# Mutating a minibinder against a Bacillota KTSC domain protein

The surface covered by the binder took in the target's N-terminal segment, a largely hydrophobic patch of strand and loop, and the start of a helix, with charged side chains around the rim. The target was a KTSC domain-containing protein from Bacillota, possibly just one domain of it, and the binder was a helical minibinder of 87 residues.

Target sequence: MLAYKISSLTMPEDGRFGSFQLEGLENIYFRFERQAEGYYLYPDFFKKIDNGGEFHQLNHGEKLYDSLQQALNQTLANQEKVKTMH

Starting binder: PSEEVRNRLKKKIFELIKNDKYVKENYNLTDDDIELASELALLAFLAVVNKGEDLEEPFESEELKEDMMKTGVKIIVGAKEREEAQQ

Predicted structure:
């Protein structure tokens, strides 16, 4: 499993989507949400521009989408441990 | 851009990476690795083009082509190296 370097991670809370970037891809944000059985990576990305941004479809090529979904799951499993009160 | 245009550009990037002398001499990338790198390179390209712009015109720039290819390759090589270091 490829070990992407994920940055700018924002968790999904209060019905808002989460987001993250990959190191090396400026102005590109991937979105995700929490579902009952785990986290769902949206099949789009957000391109930031000066006065907002644009949504673009992720390629139907399954390799990148699957690779990023797996990396997200691993990263968020660690975040769940940190969020636990004690 | 349309799915057809994106697929055509992705295929062009795939061939550029696969046939690149530096990449072949310096990295041990599988076809799956090159596929992922080409998809990331396409995202890097989409990050710099304006909405509704014809993607093929910007693709003619040798500097932009090189930057896209390097971005995709660097991300995948880095991810493979981090995976190996975790073993």
């Amino acid at each position: 499993m490829l070990a992407y370097k994920i940055s700018s991670l924002t968790m999904p809370e209060d019905g808002r989507f989460g987001s993250f970037q990959l190191e090396g891809l400026e102005n590109i944000y991937f979105r995700f949400e929490r579902q009952a059985e785990g986290y769902y990576l949206y099949p789009d990305f957000f391109k930031k521009i000066d006065n907002g941004g644009e949504f673009h479809q992720l390629n139907h090529g399954e390799k990148l989408y699957d690779s990023l979904q797996q990396a997200l799951n691993q990263t968020l499993a660690n975040q769940e441990k940190v969020k636990t009160m004690h | 851009p349309s799915e057809e245009v994106r697929n055509r550009l992705k295929k062009k990037i795939f061939e550029l990476i696969k046939n690149d002398k530096y990449v072949k001499e310096n990295y041990n990338l599988t076809d799956d690795d090159i596929e992922l790198a080409s998809e990331l390179a396409l995202l890097a390209f989409l990050a710099v083009v304006n909405k509704g712009e014809d993607l093929e015109e910007p693709f003619e720039s040798e500097e932009l082509k090189e930057d896209m290819m390097k971005t995709g390759v660097k991300i995948i090589v880095g991810a493979k190296e981090r995976e190996e270091a975790q073993q």

All structures and binding effects described here were computed, not measured. Each candidate was made from the best design so far, the incumbent, and compared with it. Mutated positions always belong to the binder.

## V to I at position 49 and A to Q at position 79

The first candidate combined V to I at position 49 with A to Q at position 79, and predicted affinity fell sharply. No reliable bound arrangement emerged. In the incumbent, the loop residue V49 hydrogen-bonded through its backbone to target K47. A79, in helix 5, lay against target L2, A3 and Y4, making a backbone-to-backbone hydrogen bond with A3. Glutamine may have been too long for so close an approach, but the two mutations could not be separated.

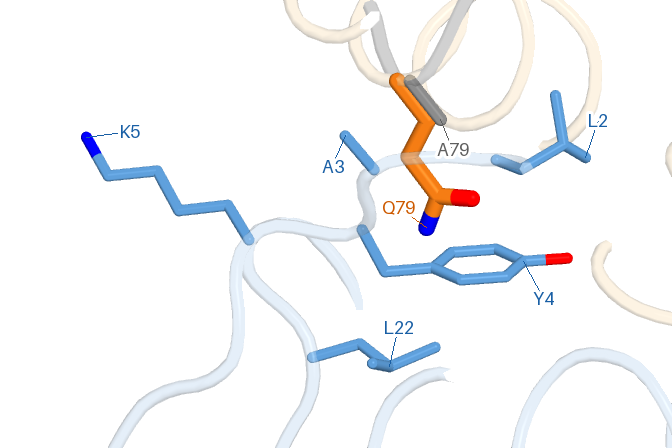
A to Q at position 79, laid onto the earlier pose, with the old side chain gray, the new one orange, and target L2, A3, Y4, K5 and L22 blue. Here and below, any dashes link polar atoms that lie close in one sampled model; the description keeps to bonds found in a majority of the models.

## E to G at position 3

With E to G at position 3, predicted binding was essentially unchanged. The glutamate in helix 1 had rested on target H60, whereas glycine made no lasting contact, suggesting that this peripheral interaction contributed little. The incumbent stayed.

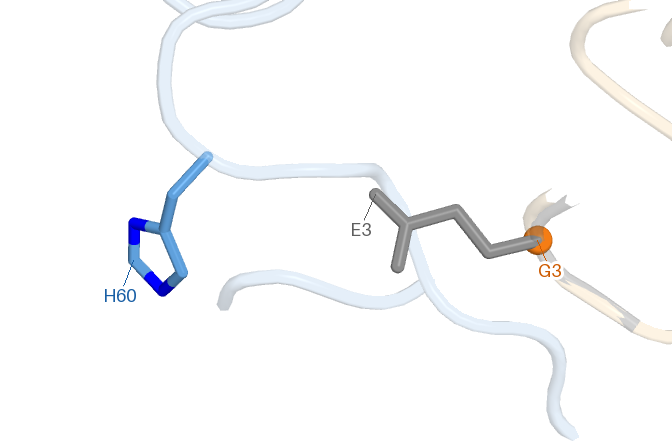
E to G at position 3, with target H60.

## K to Y at position 10 and A to M at position 79

Pairing K to Y at position 10 with A to M at position 79 was expected to hurt badly. The complex could not be modelled with confidence. K10, in helix 1, had only grazed target G61, while A79 sat tight against the target's N-terminal segment. Crowding at 79 was again plausible, although the tyrosine could also have been responsible.

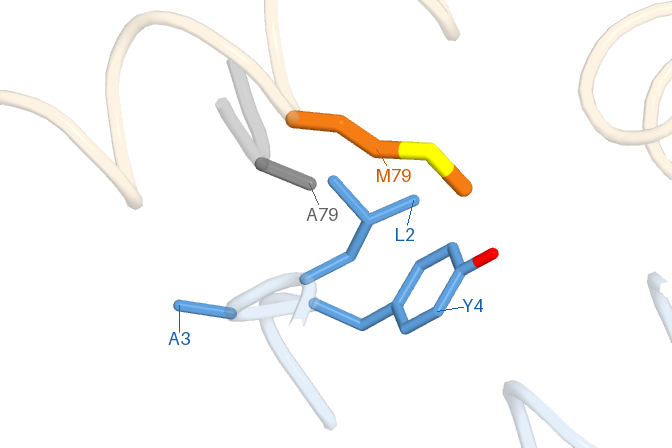
A to M at position 79, laid onto the earlier pose, with target L2, A3 and Y4.

## D to S at position 32 and K to E at position 80

The candidate carrying D to S at position 32 and K to E at position 80 scored far below the incumbent. Its placement on the target was uncertain. D32, in helix 3, had formed a salt bridge with target K63, and K80, in helix 5, had leaned on target L2. One mutation removed a charge and the other reversed one, and this candidate alone could not say which mattered.

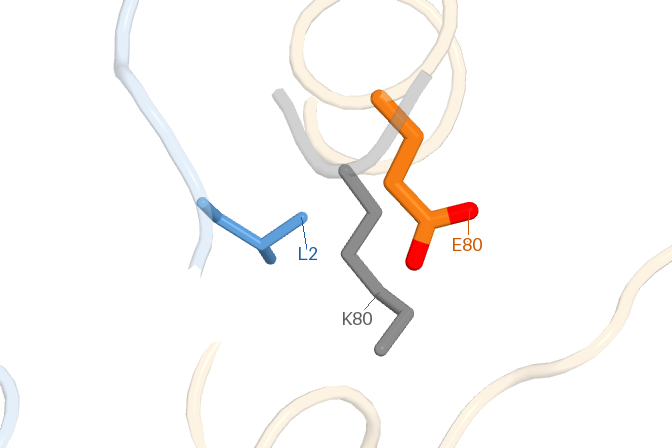
K to E at position 80, with target L2.

## K to R at position 51

K to R at position 51 left predicted affinity about where it was. The lysine, in a binder loop, already touched target E54, and arginine kept that contact while adding a salt bridge. Ion pairs at an exposed edge compete with water, which may explain why this one brought no clear gain. It was not kept.

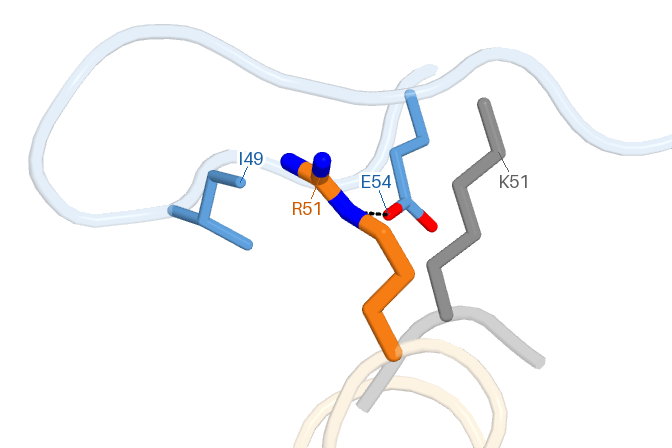
K to R at position 51, with target I49 and E54.

## E to W at position 39

Predicted affinity rose with E to W at position 39, in helix 3. The glutamate had contacted target L64 and hydrogen-bonded to its backbone. Tryptophan gave up that bond but spread across target L58, H60, G61 and L64, and binder L43 also gained contact with L58. The broad indole probably buried more surface where the target's loop runs into its helix. This candidate became the incumbent.

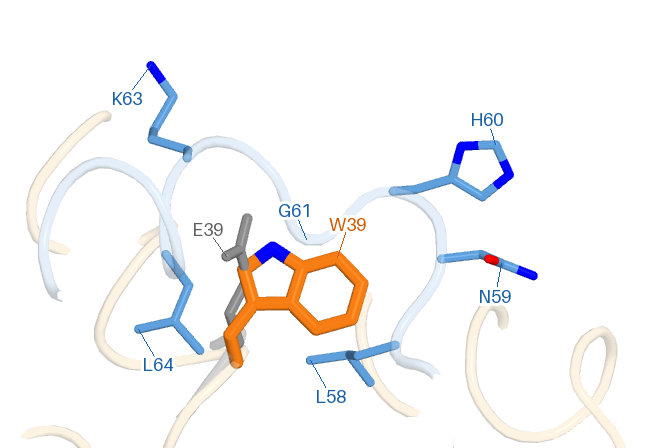
E to W at position 39, with target L58, N59, H60, G61, K63 and L64.

## P to A at position 58

P to A at position 58 improved predicted binding and was carried forward. Neither residue made a persistent contact with the target, so the interface did not explain the gain. The position lies in helix 4, and alanine, which restores the backbone amide hydrogen that proline lacks, may have steadied the binder's own fold.

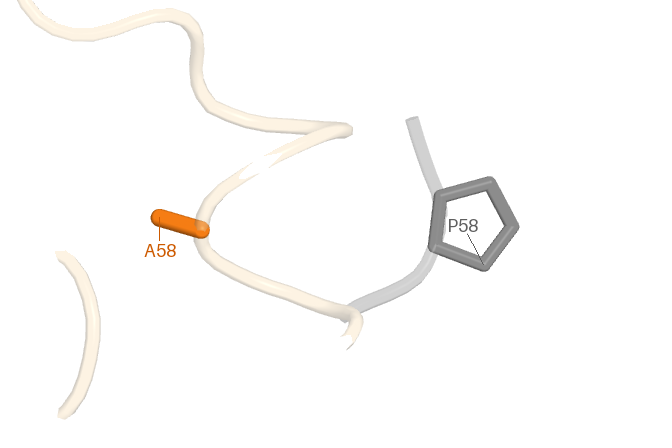
P to A at position 58, with the old binder laid onto the new pose and no target residue near enough to draw.

## D to S at position 32

On its own, D to S at position 32 scored about level with the incumbent. Serine lost the salt bridge to target K63, and binder R82 slipped off target K5. The bridge therefore looked dispensable, though with nothing gained the aspartate remained.

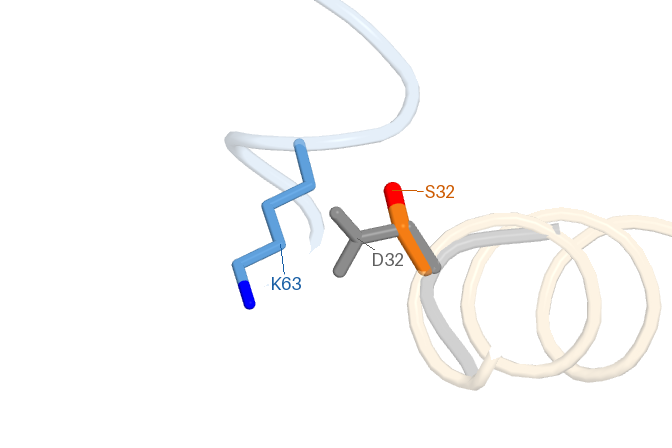
D to S at position 32, with target K63.

## K to E at position 80

Predicted affinity fell steeply when K to E at position 80 was made alone. Glutamate still lay against target L2, but further away binder W39 and L43 both lost target L58, and binder E3 lost target N59. The local contact did not account for this; the charge reversal may have shifted how the binder sat. The mutation was dropped, and it now seemed the likelier cause of the earlier loss alongside serine 32.

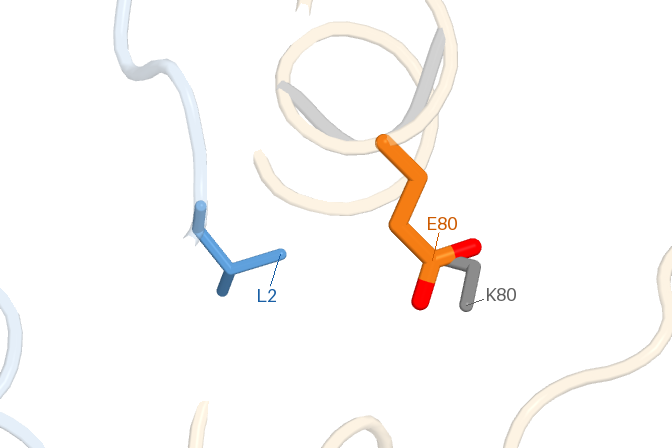
K to E at position 80, with target L2.

## K to P at position 51 and E to F at position 83

Together, K to P at position 51 and E to F at position 83 were expected to help, and both entered the incumbent. Position 51 traded a glancing contact with target E54 for an equally light one with target I49. In helix 5, E83 had touched target M1 and hydrogen-bonded to its backbone, whereas phenylalanine covered both M1 and L2. An aromatic ring suits those greasy side chains, and proline might have stiffened the loop, but neither mutation could be credited individually.

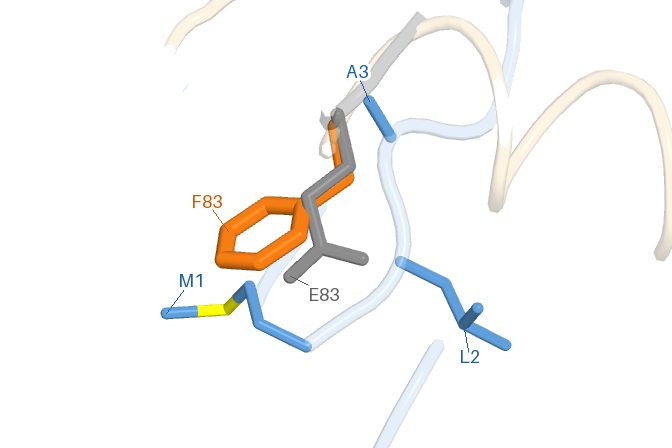
E to F at position 83, with target M1, L2 and A3.

## L to A at position 40

Predicted binding was greatly reduced by L to A at position 40. The leucine, in helix 3, had packed against target L64, while alanine only brushed target Y4. Binder L43 picked up L64, and binder L46 and P51 gained target F45 and E54 respectively, but W39 lost target L58, H60 and G61. The leucine probably both filled hydrophobic space and kept the neighbouring tryptophan seated, and it was retained.

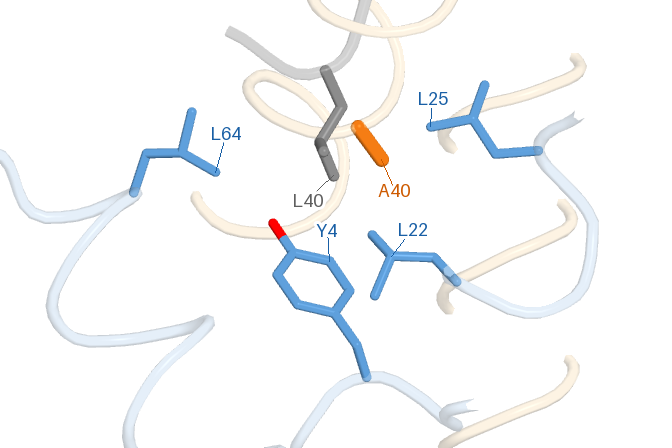
L to A at position 40, with target Y4, L22, L25 and L64.

## R to E at position 82

R to E at position 82 scored below the incumbent and was discarded. The arginine, in helix 5, had hydrogen-bonded to the backbone of target A3. Glutamate lay against target A3 and K5 without that bond, and binder W39 lost target L58 and H60. A nearby lysine was apparently not enough to make an acid worthwhile here.

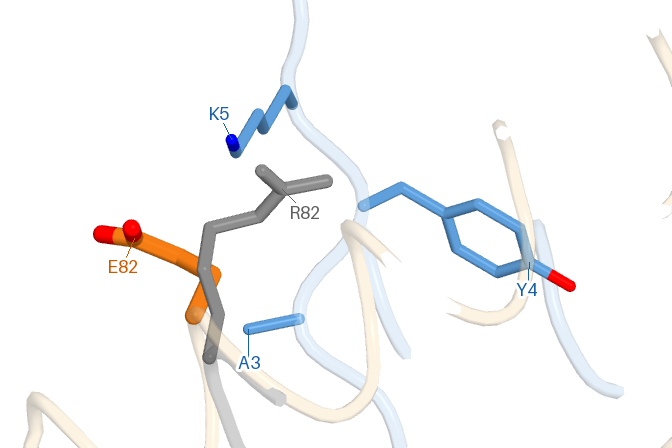
R to E at position 82, with target A3, Y4 and K5.

## F to Y at position 83

Predicted affinity held steady with F to Y at position 83. Tyrosine covered target M1 and L2 just as phenylalanine had, and binder L46 gained contact with target F45. The hydroxyl seemed tolerated without being useful, so phenylalanine stayed.

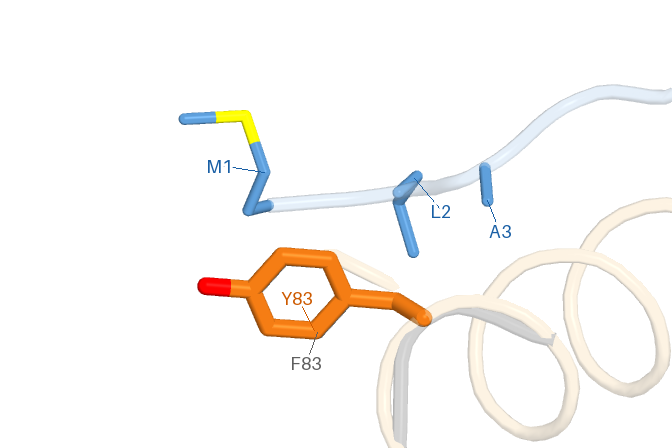
F to Y at position 83, with target M1, L2 and A3.

## R to Y at position 82

R to Y at position 82 was expected to hurt severely. Like glutamate, tyrosine touched target A3 and K5 but did not make the hydrogen bond to A3. Binder I76 and F83 gained contacts along the N-terminal segment, yet A79 lost its packing on target A3 and W39 lost target L58. The shared loss of the hydrogen bond suggested why arginine, which stayed, was preferred; the rigid ring may also have displaced the segment.

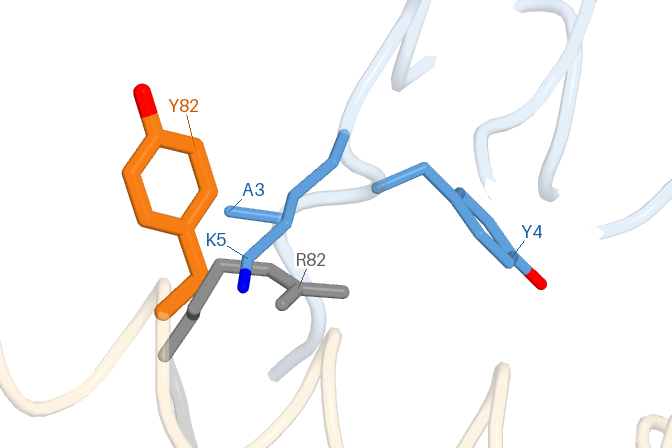
R to Y at position 82, with target A3, Y4 and K5.

## W to E at position 39

With the reversion W to E at position 39, predicted affinity fell a long way. Glutamate hydrogen-bonded to the backbone of target K63 and L64, but gave up target L58, H60 and G61 and came close to the like charge of target E62. Lost burial and repulsion probably outweighed the polar bonds. Tryptophan kept its place.

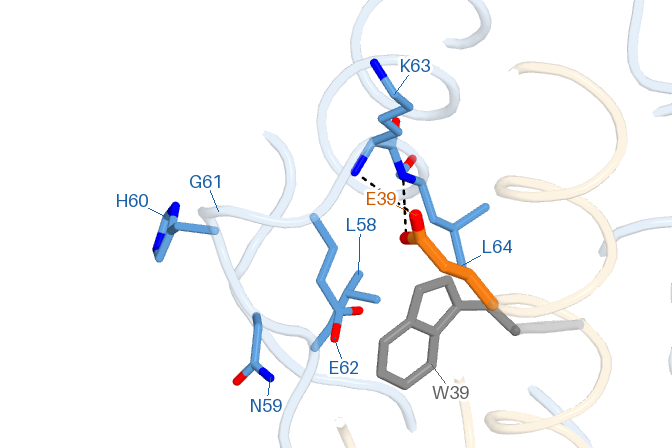
W to E at position 39, with target L58, N59, H60, G61, E62, K63 and L64.

## A to V at position 79

Predicted binding was reduced by A to V at position 79, and alanine was retained. Valine still contacted target L2, A3 and Y4, but the backbone hydrogen bond to A3 disappeared, and binder K80 and F83 both lost target L2. Even this modest branching seemed to push the two backbones apart, consistent with the earlier candidates that carried glutamine or methionine here.

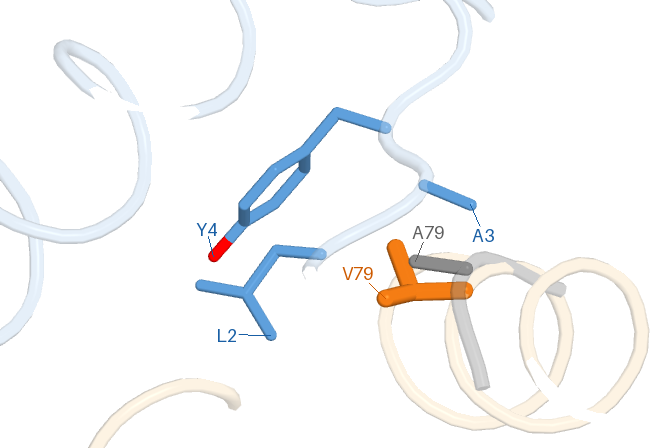
A to V at position 79, with target L2, A3 and Y4.

## The resulting design

The best design carried E to W at position 39, K to P at position 51, P to A at position 58 and E to F at position 83. It scored far above the starting binder, and its interface was predicted with confidence.

Final binder: PSEEVRNRLKKKIFELIKNDKYVKENYNLTDDDIELASWLALLAFLAVVNPGEDLEEAFESEELKEDMMKTGVKIIVGAKERFEAQQ

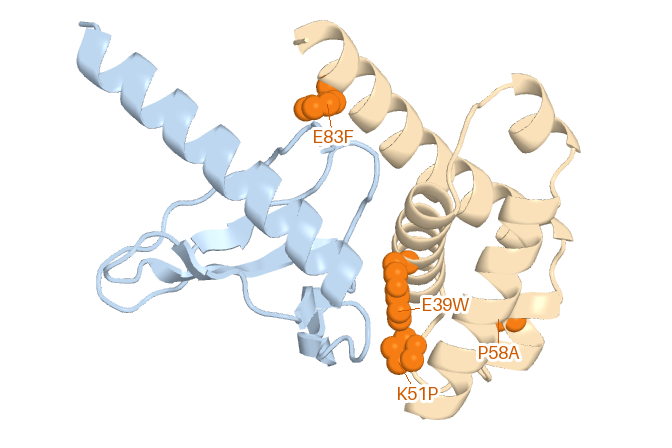
The final complex, with the target pale blue, the binder pale orange, and side chains that differ from the start as orange spheres.

## What the target wanted from a binder

The predictions favored a hydrophobic face on helix 3, with tryptophan at 39 across target L58, H60, G61 and L64, and leucine at 40 against L64. Binder L43, never mutated, covered target L25, I28, F30, F45 and L58, while the backbones of binder L46 and V49 hydrogen-bonded to target K47.

Along the target's N-terminal segment, they favored a small alanine at 79 to let the backbones meet, lysine at 80, and arginine at 82 to bond with the backbone of target A3. Either phenylalanine or tyrosine suited position 83, though the gain there was never separated from that of proline 51. Away from the interface, alanine was preferred to proline at 58.

The predictions argued against acids at 39, 80 and 82, tyrosine at 82, shrinking 40 and enlarging 79. Salt bridges at the rim, whether removed at 32 or added at 51, made little computed difference.